A binder for this site has to solve two chemical problems at once. The target, a type III secretion system chaperone from Cyanophyceae, presents a sheet whose backbone offers hydrogen bonds, and around it lies a patchwork of nonpolar and charged side chains. Covering the nonpolar patches releases water, but any polar group buried along the way needs a new partner. The structures and binding outcomes described here all come from computation, and none has been tested by experiment.

The target sequence is: MLKDDVNAGLAAISKPDNSSKLILNESGGCTISLPFPPSIVKLSGGQLQVEIRMAKTGEFFTLLSPLAAVHGQLSREFLDALLHRQFYAEQVSSLSFAIAVVGDSDLLVAVHHWMLDAIAPEEFKRLFQKFISAVLSALPEINNMASSEISLAPIHSEQNY

The starting minibinder, 63 residues long, is: MEYEADVYFYGPYLNEAVYEYLRKGRSEEFEEVIRRAFDFSAREFGEEKARRAIDRTLRVMGI

Structure prediction before any mutation:
Amino acid sequence: MLKDDVNAGLAAISKPDNSSKLILNESGGCTISLPFPPSIVKLSGGQLQVEIRMAKTGEFFTLLSPLAAVHGQLSREFLDALLHRQFYAEQVSSLSFAIAVVGDSDLLVAVHHWMLDAIAPEEFKRLFQKFISAVLSALPEINNMASSEISLAPIHSEQNY
Amino acid sequence: MEYEADVYFYGPYLNEAVYEYLRKGRSEEFEEVIRRAFDFSAREFGEEKARRAIDRTLRVMGI
């Protein structure tokens, strides 16, 4: 699938008013901010950020959504809960959890990779919406686990720490 | 606000690495997962960033 095909898929998920037309930048990425009730996206400060990135190889694209900032070492209990959540969710989502490095920060992120030869461009919107639904489905449990996890903090800014 | 990751540990390899570590510690199976994660990330981000992402991820996981 070519960069133009991914951009066509991004156009399909753009808002109807086209005020925030989505297109891959020069590094093959695009970032979307989606508003949801703060009680659902608590660790993201009321905005769900989604990065879309086409791999430099052109073999897949990645959906990545930051969930929390990581300060220090995650507890064994939290790691066990993440594994259990991911294992249970294989039917509903292909959602993985990972640690992303952004500058000097470590972020807990939700991630999914799609092989570009496995999807048609017209399926892009459906797959994007499925990813969002999977993230929203996981967030109440993540928020609950994070309330007792000293190493996690909300992503935004000066709330800290 | 706009967000763009510099580098990340490819999620399926992270989960596989945690599983193998909990099962047998730093076994040959665990180390093979880390090698695959490095190779994948290095192709996308370069070797320096890939090494950094793995090292910071393992630190966060307490491994």
């Amino acid at each position: 699938m070519l960069k133009d095909d991914v951009n066509a898929g991004l156009a399909a998920i753009s808002k109807p008013d086209n005020s925030s037309k989505l297109i891959l930048n020069e590094s093959g990425g695009c970032t979307i901010s989606l508003p949801f009730p703060p009680s659902i996206v608590k660790l993201s400060g009321g905005q769900l950020q989604v990065e879309i990135r086409m791999a430099k190889t052109g073999e897949f694209f990645t959906l990545l959504s930051p969930l929390a900032a990581v300060h220090g070492q995650l507890s064994r209990e939290f790691l066990d809960a993440l594994l259990h959540r991911q294992f249970y969710a294989e039917q509903v989502s292909s959602l993985s959890f990972a640690i992303a490095v952004v500058g000097d920060s470590d972020l807990l992120v939700a991630v999914h990779h799609w092989m570009l030869d496995a999807i048609a461009p017209e399926e892009f919107k459906r797959l994007f919406q499925k990813f969002i639904s999977a993230v929203l489905s996981a967030l109440p449990e993540i928020n609950n686990m994070a309330s007792s996890e000293i190493s996690l903090a909300p992503i935004h800014s000066e709330q800290n720490y | 606000m706009e967000y763009e990751a510099d580098v990340y540990f490819y999620g399926p390899y992270l989960n596989e690495a945690v599983y193998e570590y909990l099962r047998k510690g730093r076994s040959e199976e665990f180390e093979e997962v880390i090698r695959r994660a490095f190779d994948f990330s290095a192709r996308e981000f370069g070797e320096e960033k890939a090494r950094r992402a793995i090292d910071r991820t393992l630190r966060v996981m307490g491994i």

The binder's extended N-terminal segment runs along the target's sheet, with Asp6, Val7 and Phe9 making backbone hydrogen bonds to target Val101 and Ile99. Its three helices cover the neighbouring surface. Each design carries a pair of swaps in the binder and is compared with the reference, the best design so far, which is initially the starting sequence.

Together, p.Tyr3Phe and p.Glu44Val may leave the binder about as potent as the reference in predicted binding. Without its hydroxyl, the ring in the N-terminal segment keeps its neighbours and adds target Gln49, Leu64 and Val109, while its backbone bonds to target Thr31. In the second helix, Val44 gives up glutamate's contacts with target Ala55 and Lys56 and rests on Phe60 instead. Gains and losses may cancel, and neither swap is kept.

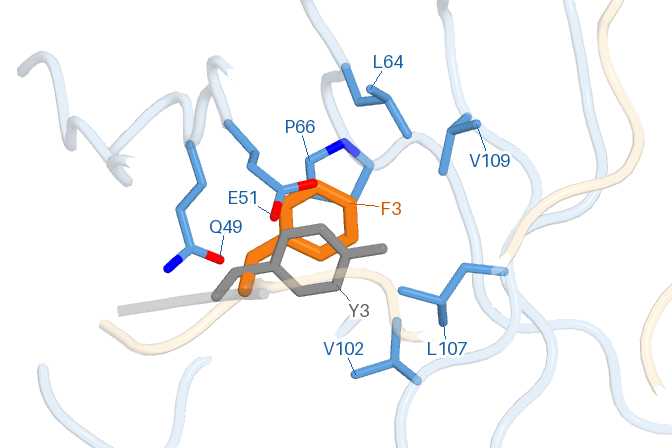
The p.Tyr3Phe swap near target Gln49, Leu64, Pro66 and Val109, with the old side chain gray, the new one orange and target residues blue. These views use one predicted model apiece and draw its polar contacts as dashes; only those that persist from model to model count as bonds in the text.

The variant with p.Ala5Met and p.Leu22Ala is predicted to underperform the reference. Ala5 bonds through its backbone to target Glu51 and Arg53, and Leu22, in the first helix, leans on target Arg76. The variant has no reliably modelled placement, so its contacts are unknown. Methionine might crowd a close backbone approach, or alanine might leave too little surface.

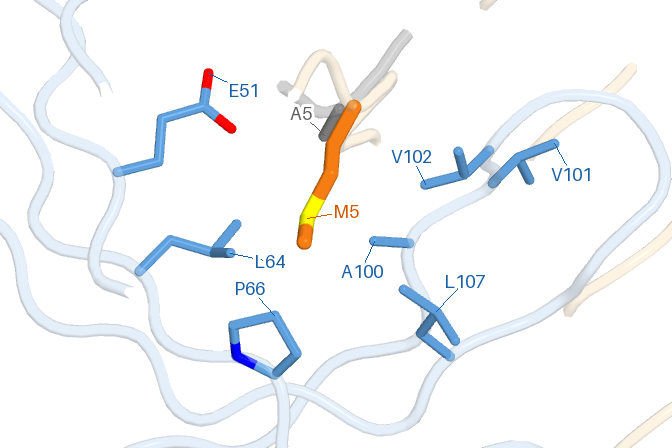
The p.Ala5Met swap near target Glu51, Leu64 and Val102.

Carrying p.Arg59Leu and p.Val60Tyr, the binder is expected to bind the target less readily. In its third helix, Arg59 forms a salt bridge with target Asp106, while Val60 nestles among target Val70, Leu74, Ile99 and Asp106 and pairs with the backbone of Leu74. The new complex is uncertain, but leucine cannot pair with an acid, and tyrosine may be too large for the valine's niche.

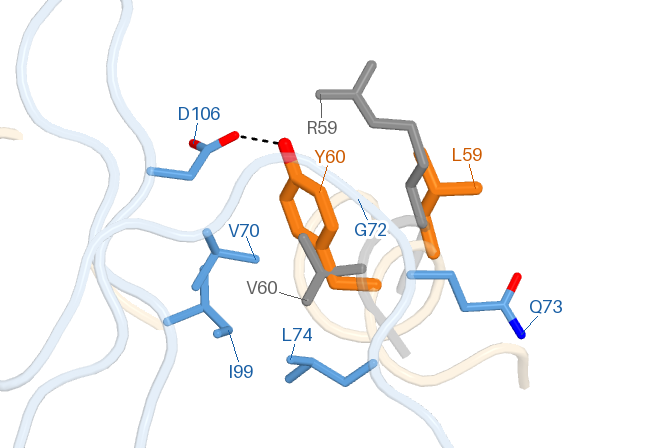
The p.Val60Tyr and p.Arg59Leu swaps with target Val70, Leu74, Ile99 and Asp106.

With p.Arg56Leu and p.Val60Gln, predicted affinity for the target falls sharply. Arg56, also in the third helix, lies against target Val101, bonds to the backbone of Gly103 and Asp104, and forms a salt bridge with Asp106. Leucine could imitate only the nonpolar part of this, and glutamine brings an amide to the largely nonpolar surroundings of position 60. Either could explain why no dependable binding geometry emerges.

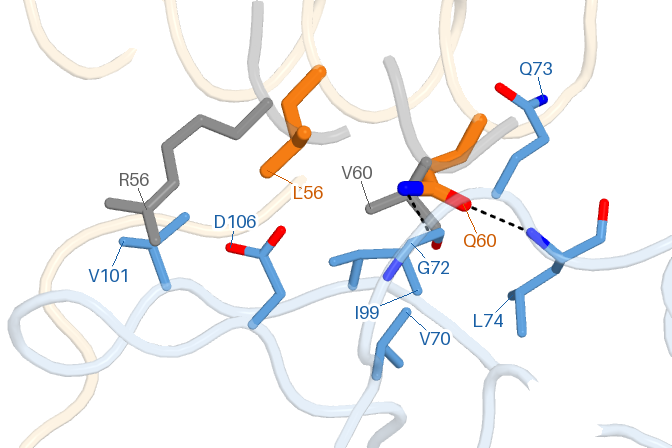
The p.Val60Gln and p.Arg56Leu swaps with target Leu74, Ile99, Val101 and Asp106.

Swapping in p.Tyr3Phe and p.Tyr10Leu is predicted to leave an equally good binder. Phe3 again reaches target Leu64 and Val109, with backbone bonds to Thr31 and Gln49. Leu10 loses tyrosine's contact with target His113 and only grazes Ala98, while the binder's Pro12 takes over at the histidine. The ring at position 10 therefore looks dispensable, but the reference is unchanged.

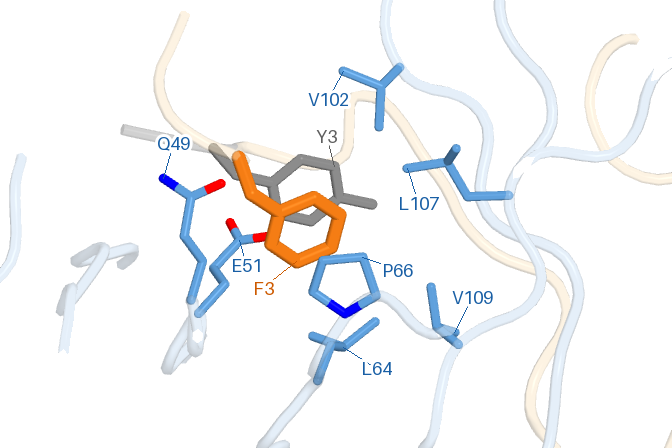
The p.Tyr3Phe swap among target Gln49, Glu51, Leu64 and Leu107.

When the variant with p.Tyr21Glu and p.Arg59Gln is set against the reference, its computed binding is inferior. Tyr21, in the first helix, only brushes target Arg76, whereas Arg59 pairs with target Asp106. Both swaps make the binder more negative, which may be unwelcome at an acid-rich site, though the model is too uncertain to show new contacts.

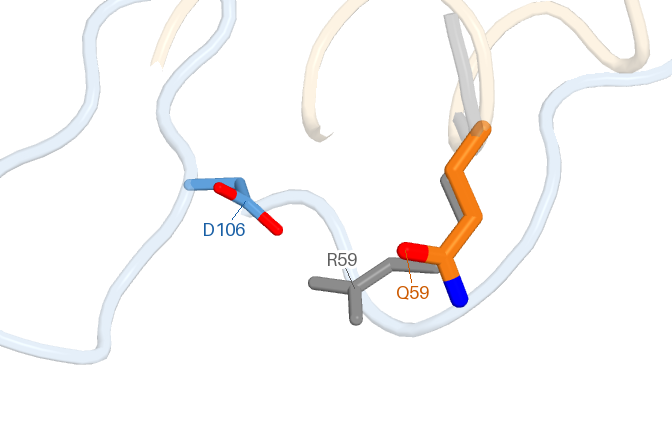
The p.Arg59Gln swap beside target Asp106.

Introducing p.Glu44Pro and p.Val60Gly may render the binder less potent, according to the prediction. The variant finds no trustworthy position on the target. Glycine removes the side chain that sits against target Val70, Leu74 and Ile99, and proline replaces the glutamate beside target Ala55 and Lys56. Both residues also tend to destabilize helices, so the binder's own fold could suffer.

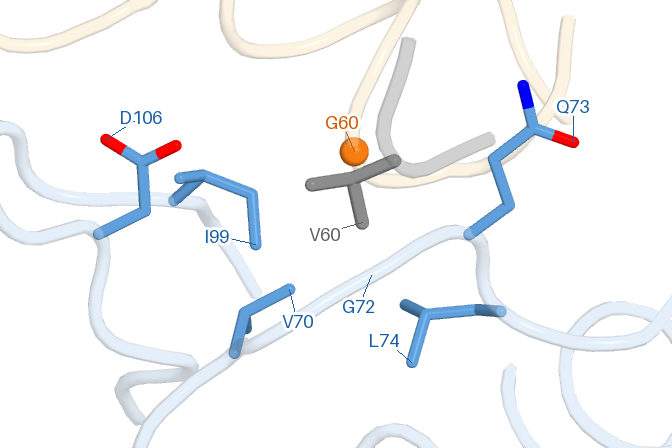
The p.Val60Gly swap with target Val70, Leu74 and Ile99.

The variant with p.Tyr10Asn and p.Val60Asn trails the reference in modelled binding. Small amides replace the ring on target His113 and the valine beside target Leu74 and Ile99, and the resulting contacts cannot be established. Since position 10 has already tolerated losing its ring, suspicion falls more on Asn60, whose amide would be costly to strip of water.

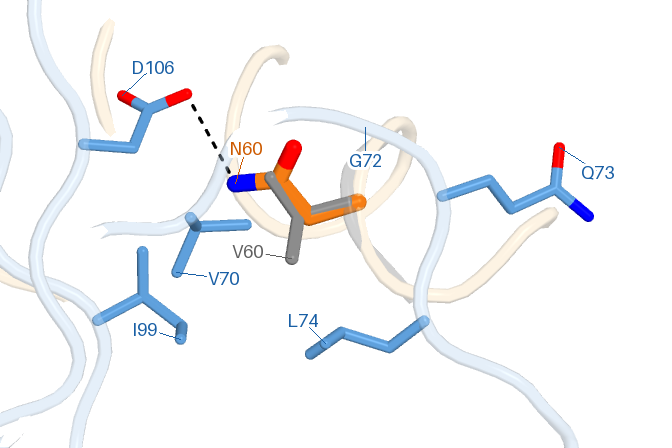
The p.Val60Asn swap with target Val70, Leu74, Ile99 and Asp106.

Bearing p.Val7Leu and p.Leu14Tyr, the binder is predicted to bind much as before. Leu7 preserves both the backbone pairing and the side-chain contact with target Val101. In the first helix, Tyr14 extends leucine's contact with target Ala98 to Phe97. There is evidently room for a ring here, but the pair brings no clear gain and is not retained.

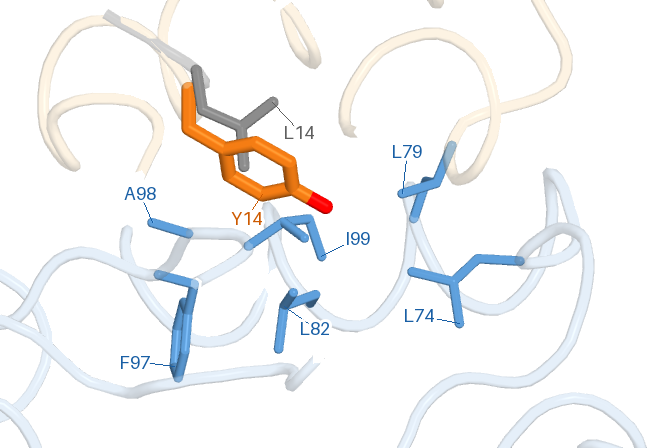
The p.Leu14Tyr swap near target Leu79, Leu82, Phe97 and Ala98.

In the case of p.Tyr13Leu and p.Val60Ile, computed affinity essentially stays put. Neither residue at position 13 engages the target steadily. Ile60 reproduces valine's contacts with target Val70, Leu74, Ile99 and Asp106, including the backbone bond to Leu74. Isoleucine is likewise nonpolar and branched close to the backbone, which probably explains the tolerance. The reference stands.

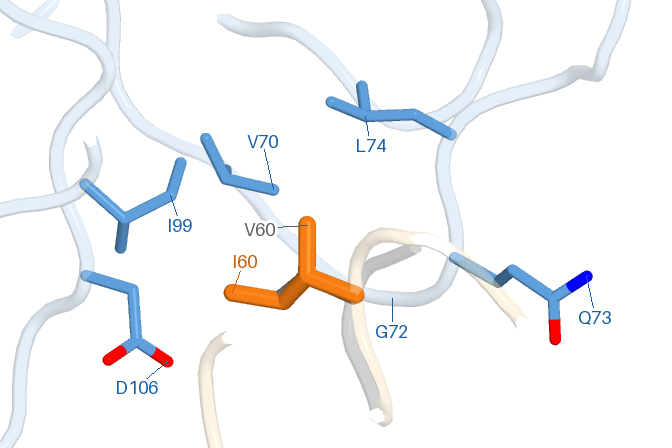
The p.Val60Ile swap among target Val70, Leu74, Ile99 and Asp106.

Swapping in p.Glu2Tyr and p.Arg56Ile is expected to produce a weaker binder. Glu2 merely rests against target Thr31, whereas Arg56 supplies hydrogen bonds and charge to the target's Gly103 to Asp106 stretch. Isoleucine can supply neither, making it the likelier cause, although the poorly defined complex cannot clear Tyr2.

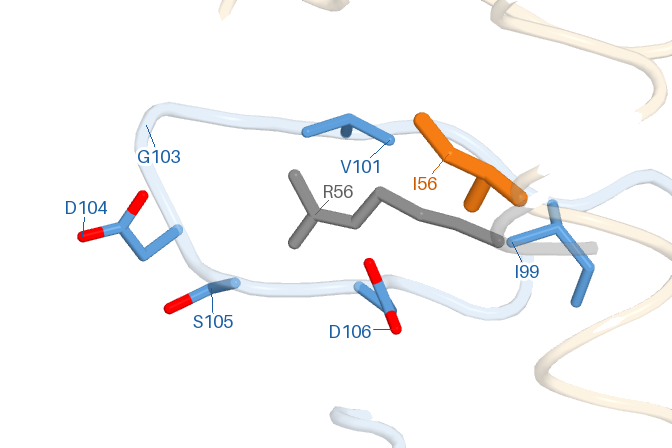
The p.Arg56Ile swap with target Val101, Gly103, Asp104 and Asp106.

The variant with p.Ala5Trp and p.Arg56Tyr, set against the reference, is far inferior in predicted binding. Tryptophan puts a very large side chain where the binder's backbone approaches target Glu51 and Arg53, and tyrosine removes the positive charge facing target Asp106. No credible arrangement results, and crowding and lost charge may both contribute.

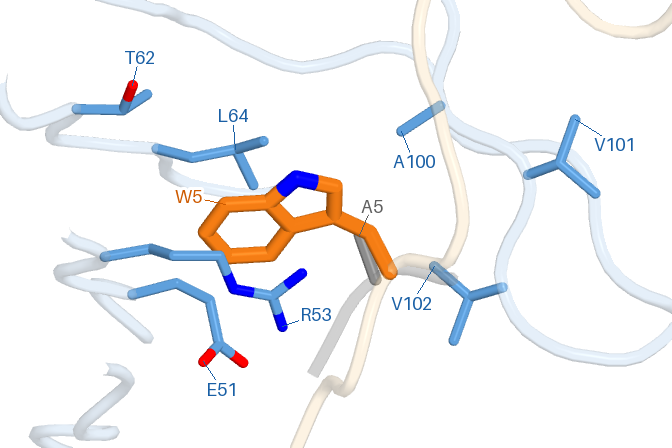
The p.Ala5Trp swap near target Glu51, Arg53, Leu64 and Ala100.

The pair p.Leu14Lys and p.Gly62Arg may render the binder far less potent, as modelled. Leu14 covers target Ala98, while Gly62, near the binder's C-terminus, scarcely meets target Gln73. The variant's placement is unresolved. Burying lysine's charge against a nonpolar patch is a plausible penalty, though losing glycine's backbone flexibility could also matter.

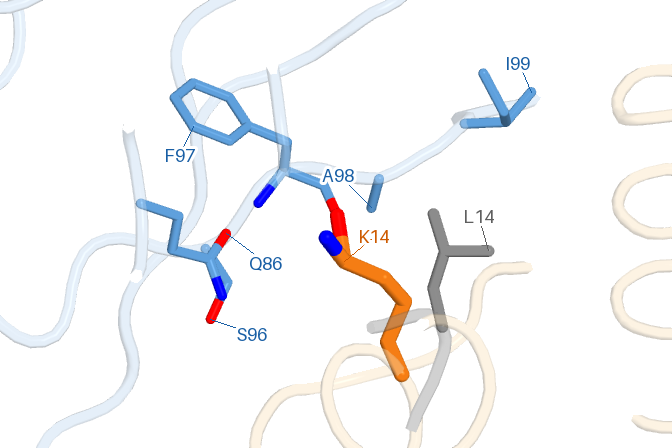
The p.Leu14Lys swap near target Gln86, Phe97, Ala98 and Ile99.

The variant with p.Val7Asp and p.Val60Thr is computed to underperform the reference. Both valines meet nonpolar target residues, Val101 for position 7 and Val70, Leu74 and Ile99 for position 60. Threonine keeps valine's shape but adds a hydroxyl, and aspartate adds a full charge. With the geometry in doubt, unsatisfied polar groups are only an inferred cause.

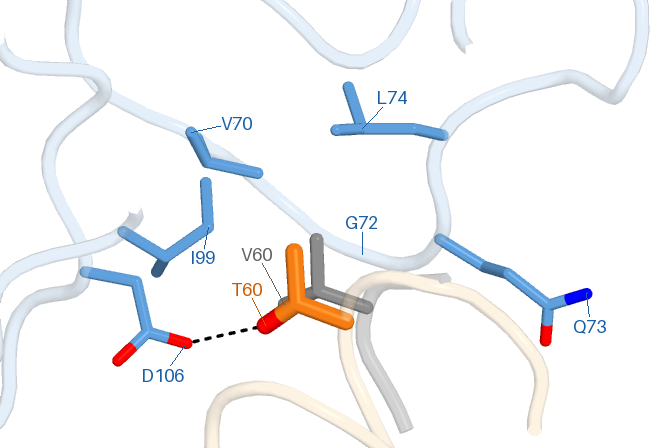
The p.Val60Thr swap with target Val70, Leu74 and Ile99.

Given p.Glu44Phe and p.Arg56His, the binder is predicted to engage the target less readily. Its contacts cannot be read with any assurance. Phenylalanine replaces the glutamate next to target Ala55 and Lys56, a position that has accepted valine. Histidine is shorter than arginine and mostly neutral, so it probably cannot maintain the salt bridge to target Asp106.

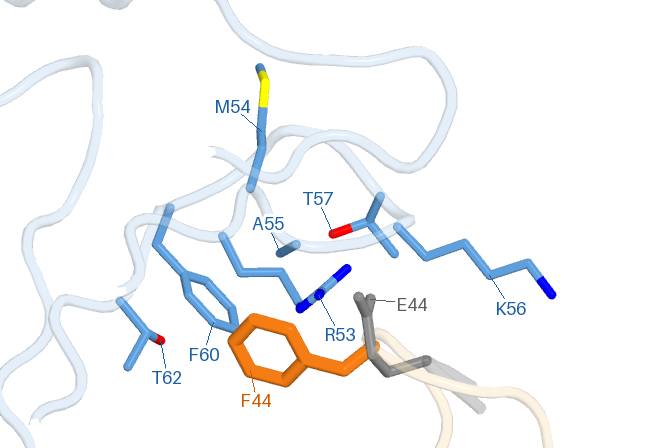
The p.Glu44Phe swap near target Ala55, Lys56 and Phe60.

With p.Glu2Lys and p.Arg59Lys, affinity is expected to hold about steady. Lys2 leaves target Thr31 and just skims Gln49. Lys59 drops the salt bridge to target Asp106 and lightly meets Gln73. That bridge thus appears nonessential, at least when position 59 stays positive and the binder sheds an acid elsewhere. Neither swap is adopted.

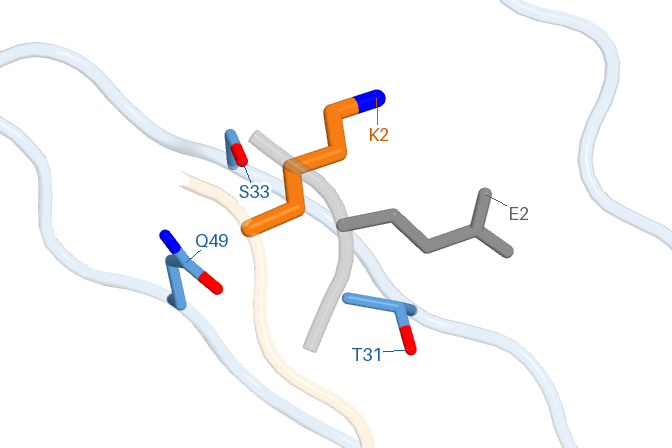
The p.Glu2Lys swap near target Thr31, Ser33 and Gln49.

Swapping in p.Glu2Ser and p.Leu14Phe yields what is predicted to be a stronger binder. Ser2 keeps the contact with target Thr31, while Phe14 spreads from target Ala98 onto Phe97 and Ile99. The binder's Val18 and Leu22 now meet target Leu79, although its Thr57 and Met61 lose contacts. Broader nonpolar coverage without tyrosine's hydroxyl is a reasonable explanation, but removing the charge at position 2 may share the credit. This design becomes the reference.

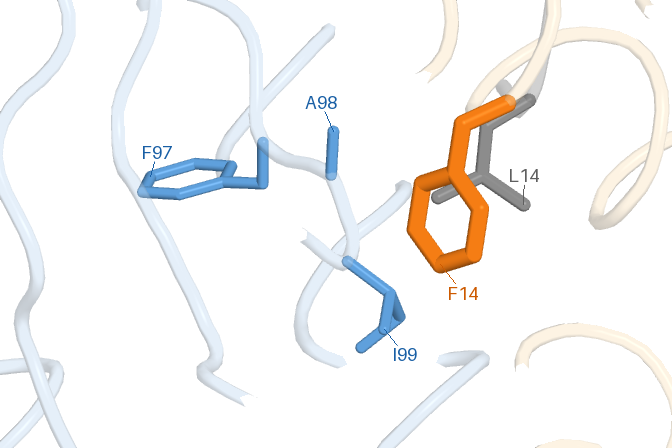
The p.Leu14Phe swap with target Phe97, Ala98 and Ile99.

The variant with p.Tyr3Phe and p.Phe9Ile is set against this new reference, and its predicted binding is far superior. Here Tyr3 lies against target Gln49 and Pro66; Phe3 adds Glu51, Leu64, Val102 and Leu107 while keeping the backbone bonds. Ile9, like the phenylalanine it replaces, makes only glancing contact, with target Ala98 and Ile99. The binder's Asp6 settles against target Val101 and Val102, while its Glu4 loses its hydrogen bonds and the salt bridge to target Arg53.

Phe3 brought no clear gain in its earlier pairings, so the contacts do not fully explain the jump. It may depend on Ile9, whose branching suits an extended backbone, or on the swaps already present. Both new swaps join the reference.

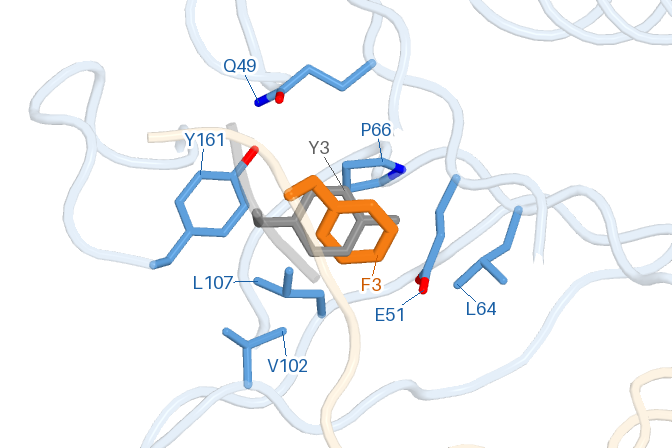
The p.Tyr3Phe swap among target Glu51, Leu64, Pro66, Val102 and Leu107.

Adding p.Asp6Glu and p.Val18Leu may leave the binder equally potent in predicted binding. Glu6 retains the hydrogen bonds to the backbone of target Val101 and Gly103. Leu18 reaches target Leu83 as well as Leu79, and the binder's Tyr19 meets target Phe87, but Phe14 slips off target Ile99. Contact seems to be redistributed without net benefit, and the pair is set aside.

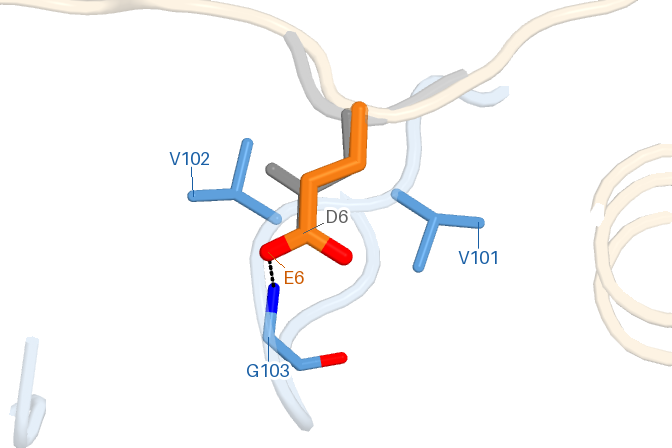
The p.Asp6Glu swap beside target Val101, Val102 and Gly103.

The best design overall therefore carries p.Glu2Ser, p.Tyr3Phe, p.Phe9Ile and p.Leu14Phe. It is predicted to bind far better than the starting sequence, with a confidently modelled interface.

Its sequence is: MSFEADVYIYGPYFNEAVYEYLRKGRSEEFEEVIRRAFDFSAREFGEEKARRAIDRTLRVMGI

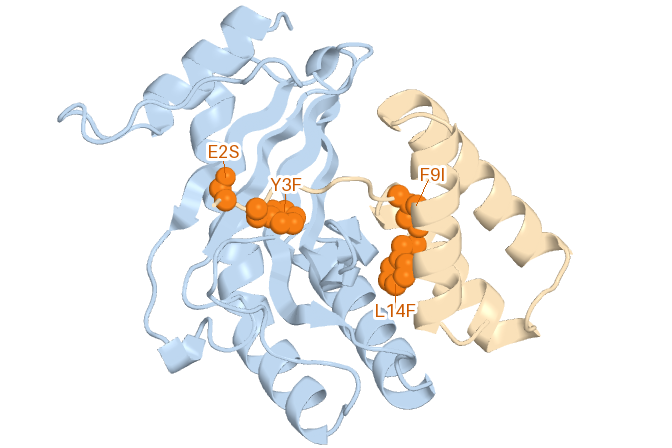
The whole final complex, with the target pale blue, the binder pale orange and the side chains that differ from the start as orange spheres.

For this target, the predictions favor an extended binder segment whose backbone is bonded at positions 3, 5, 6 and 7, with nonpolar side chains covering the adjacent sheet. The best arrangement has phenylalanine at 3 over target Leu64, Pro66, Val102 and Leu107, and another at 14 over target Phe97, Ala98 and Ile99, accompanied by serine at 2 and isoleucine at 9. They also favor a small residue at 5, valine or leucine at 7, arginine at 56 facing target Asp106, and valine or isoleucine at 60 against target Val70, Leu74 and Ile99. Positions 10, 13 and 44 allow some latitude, and 59 accepts lysine.

The changes to avoid are bulk at 5, charge at 7 or 14, loss of arginine at 56, a neutral residue at 59, and glycine or a polar or aromatic residue at 60. Because the swaps always come in pairs, each of these preferences is an inference, best supported at 56 and 60, where several different replacements point the same way.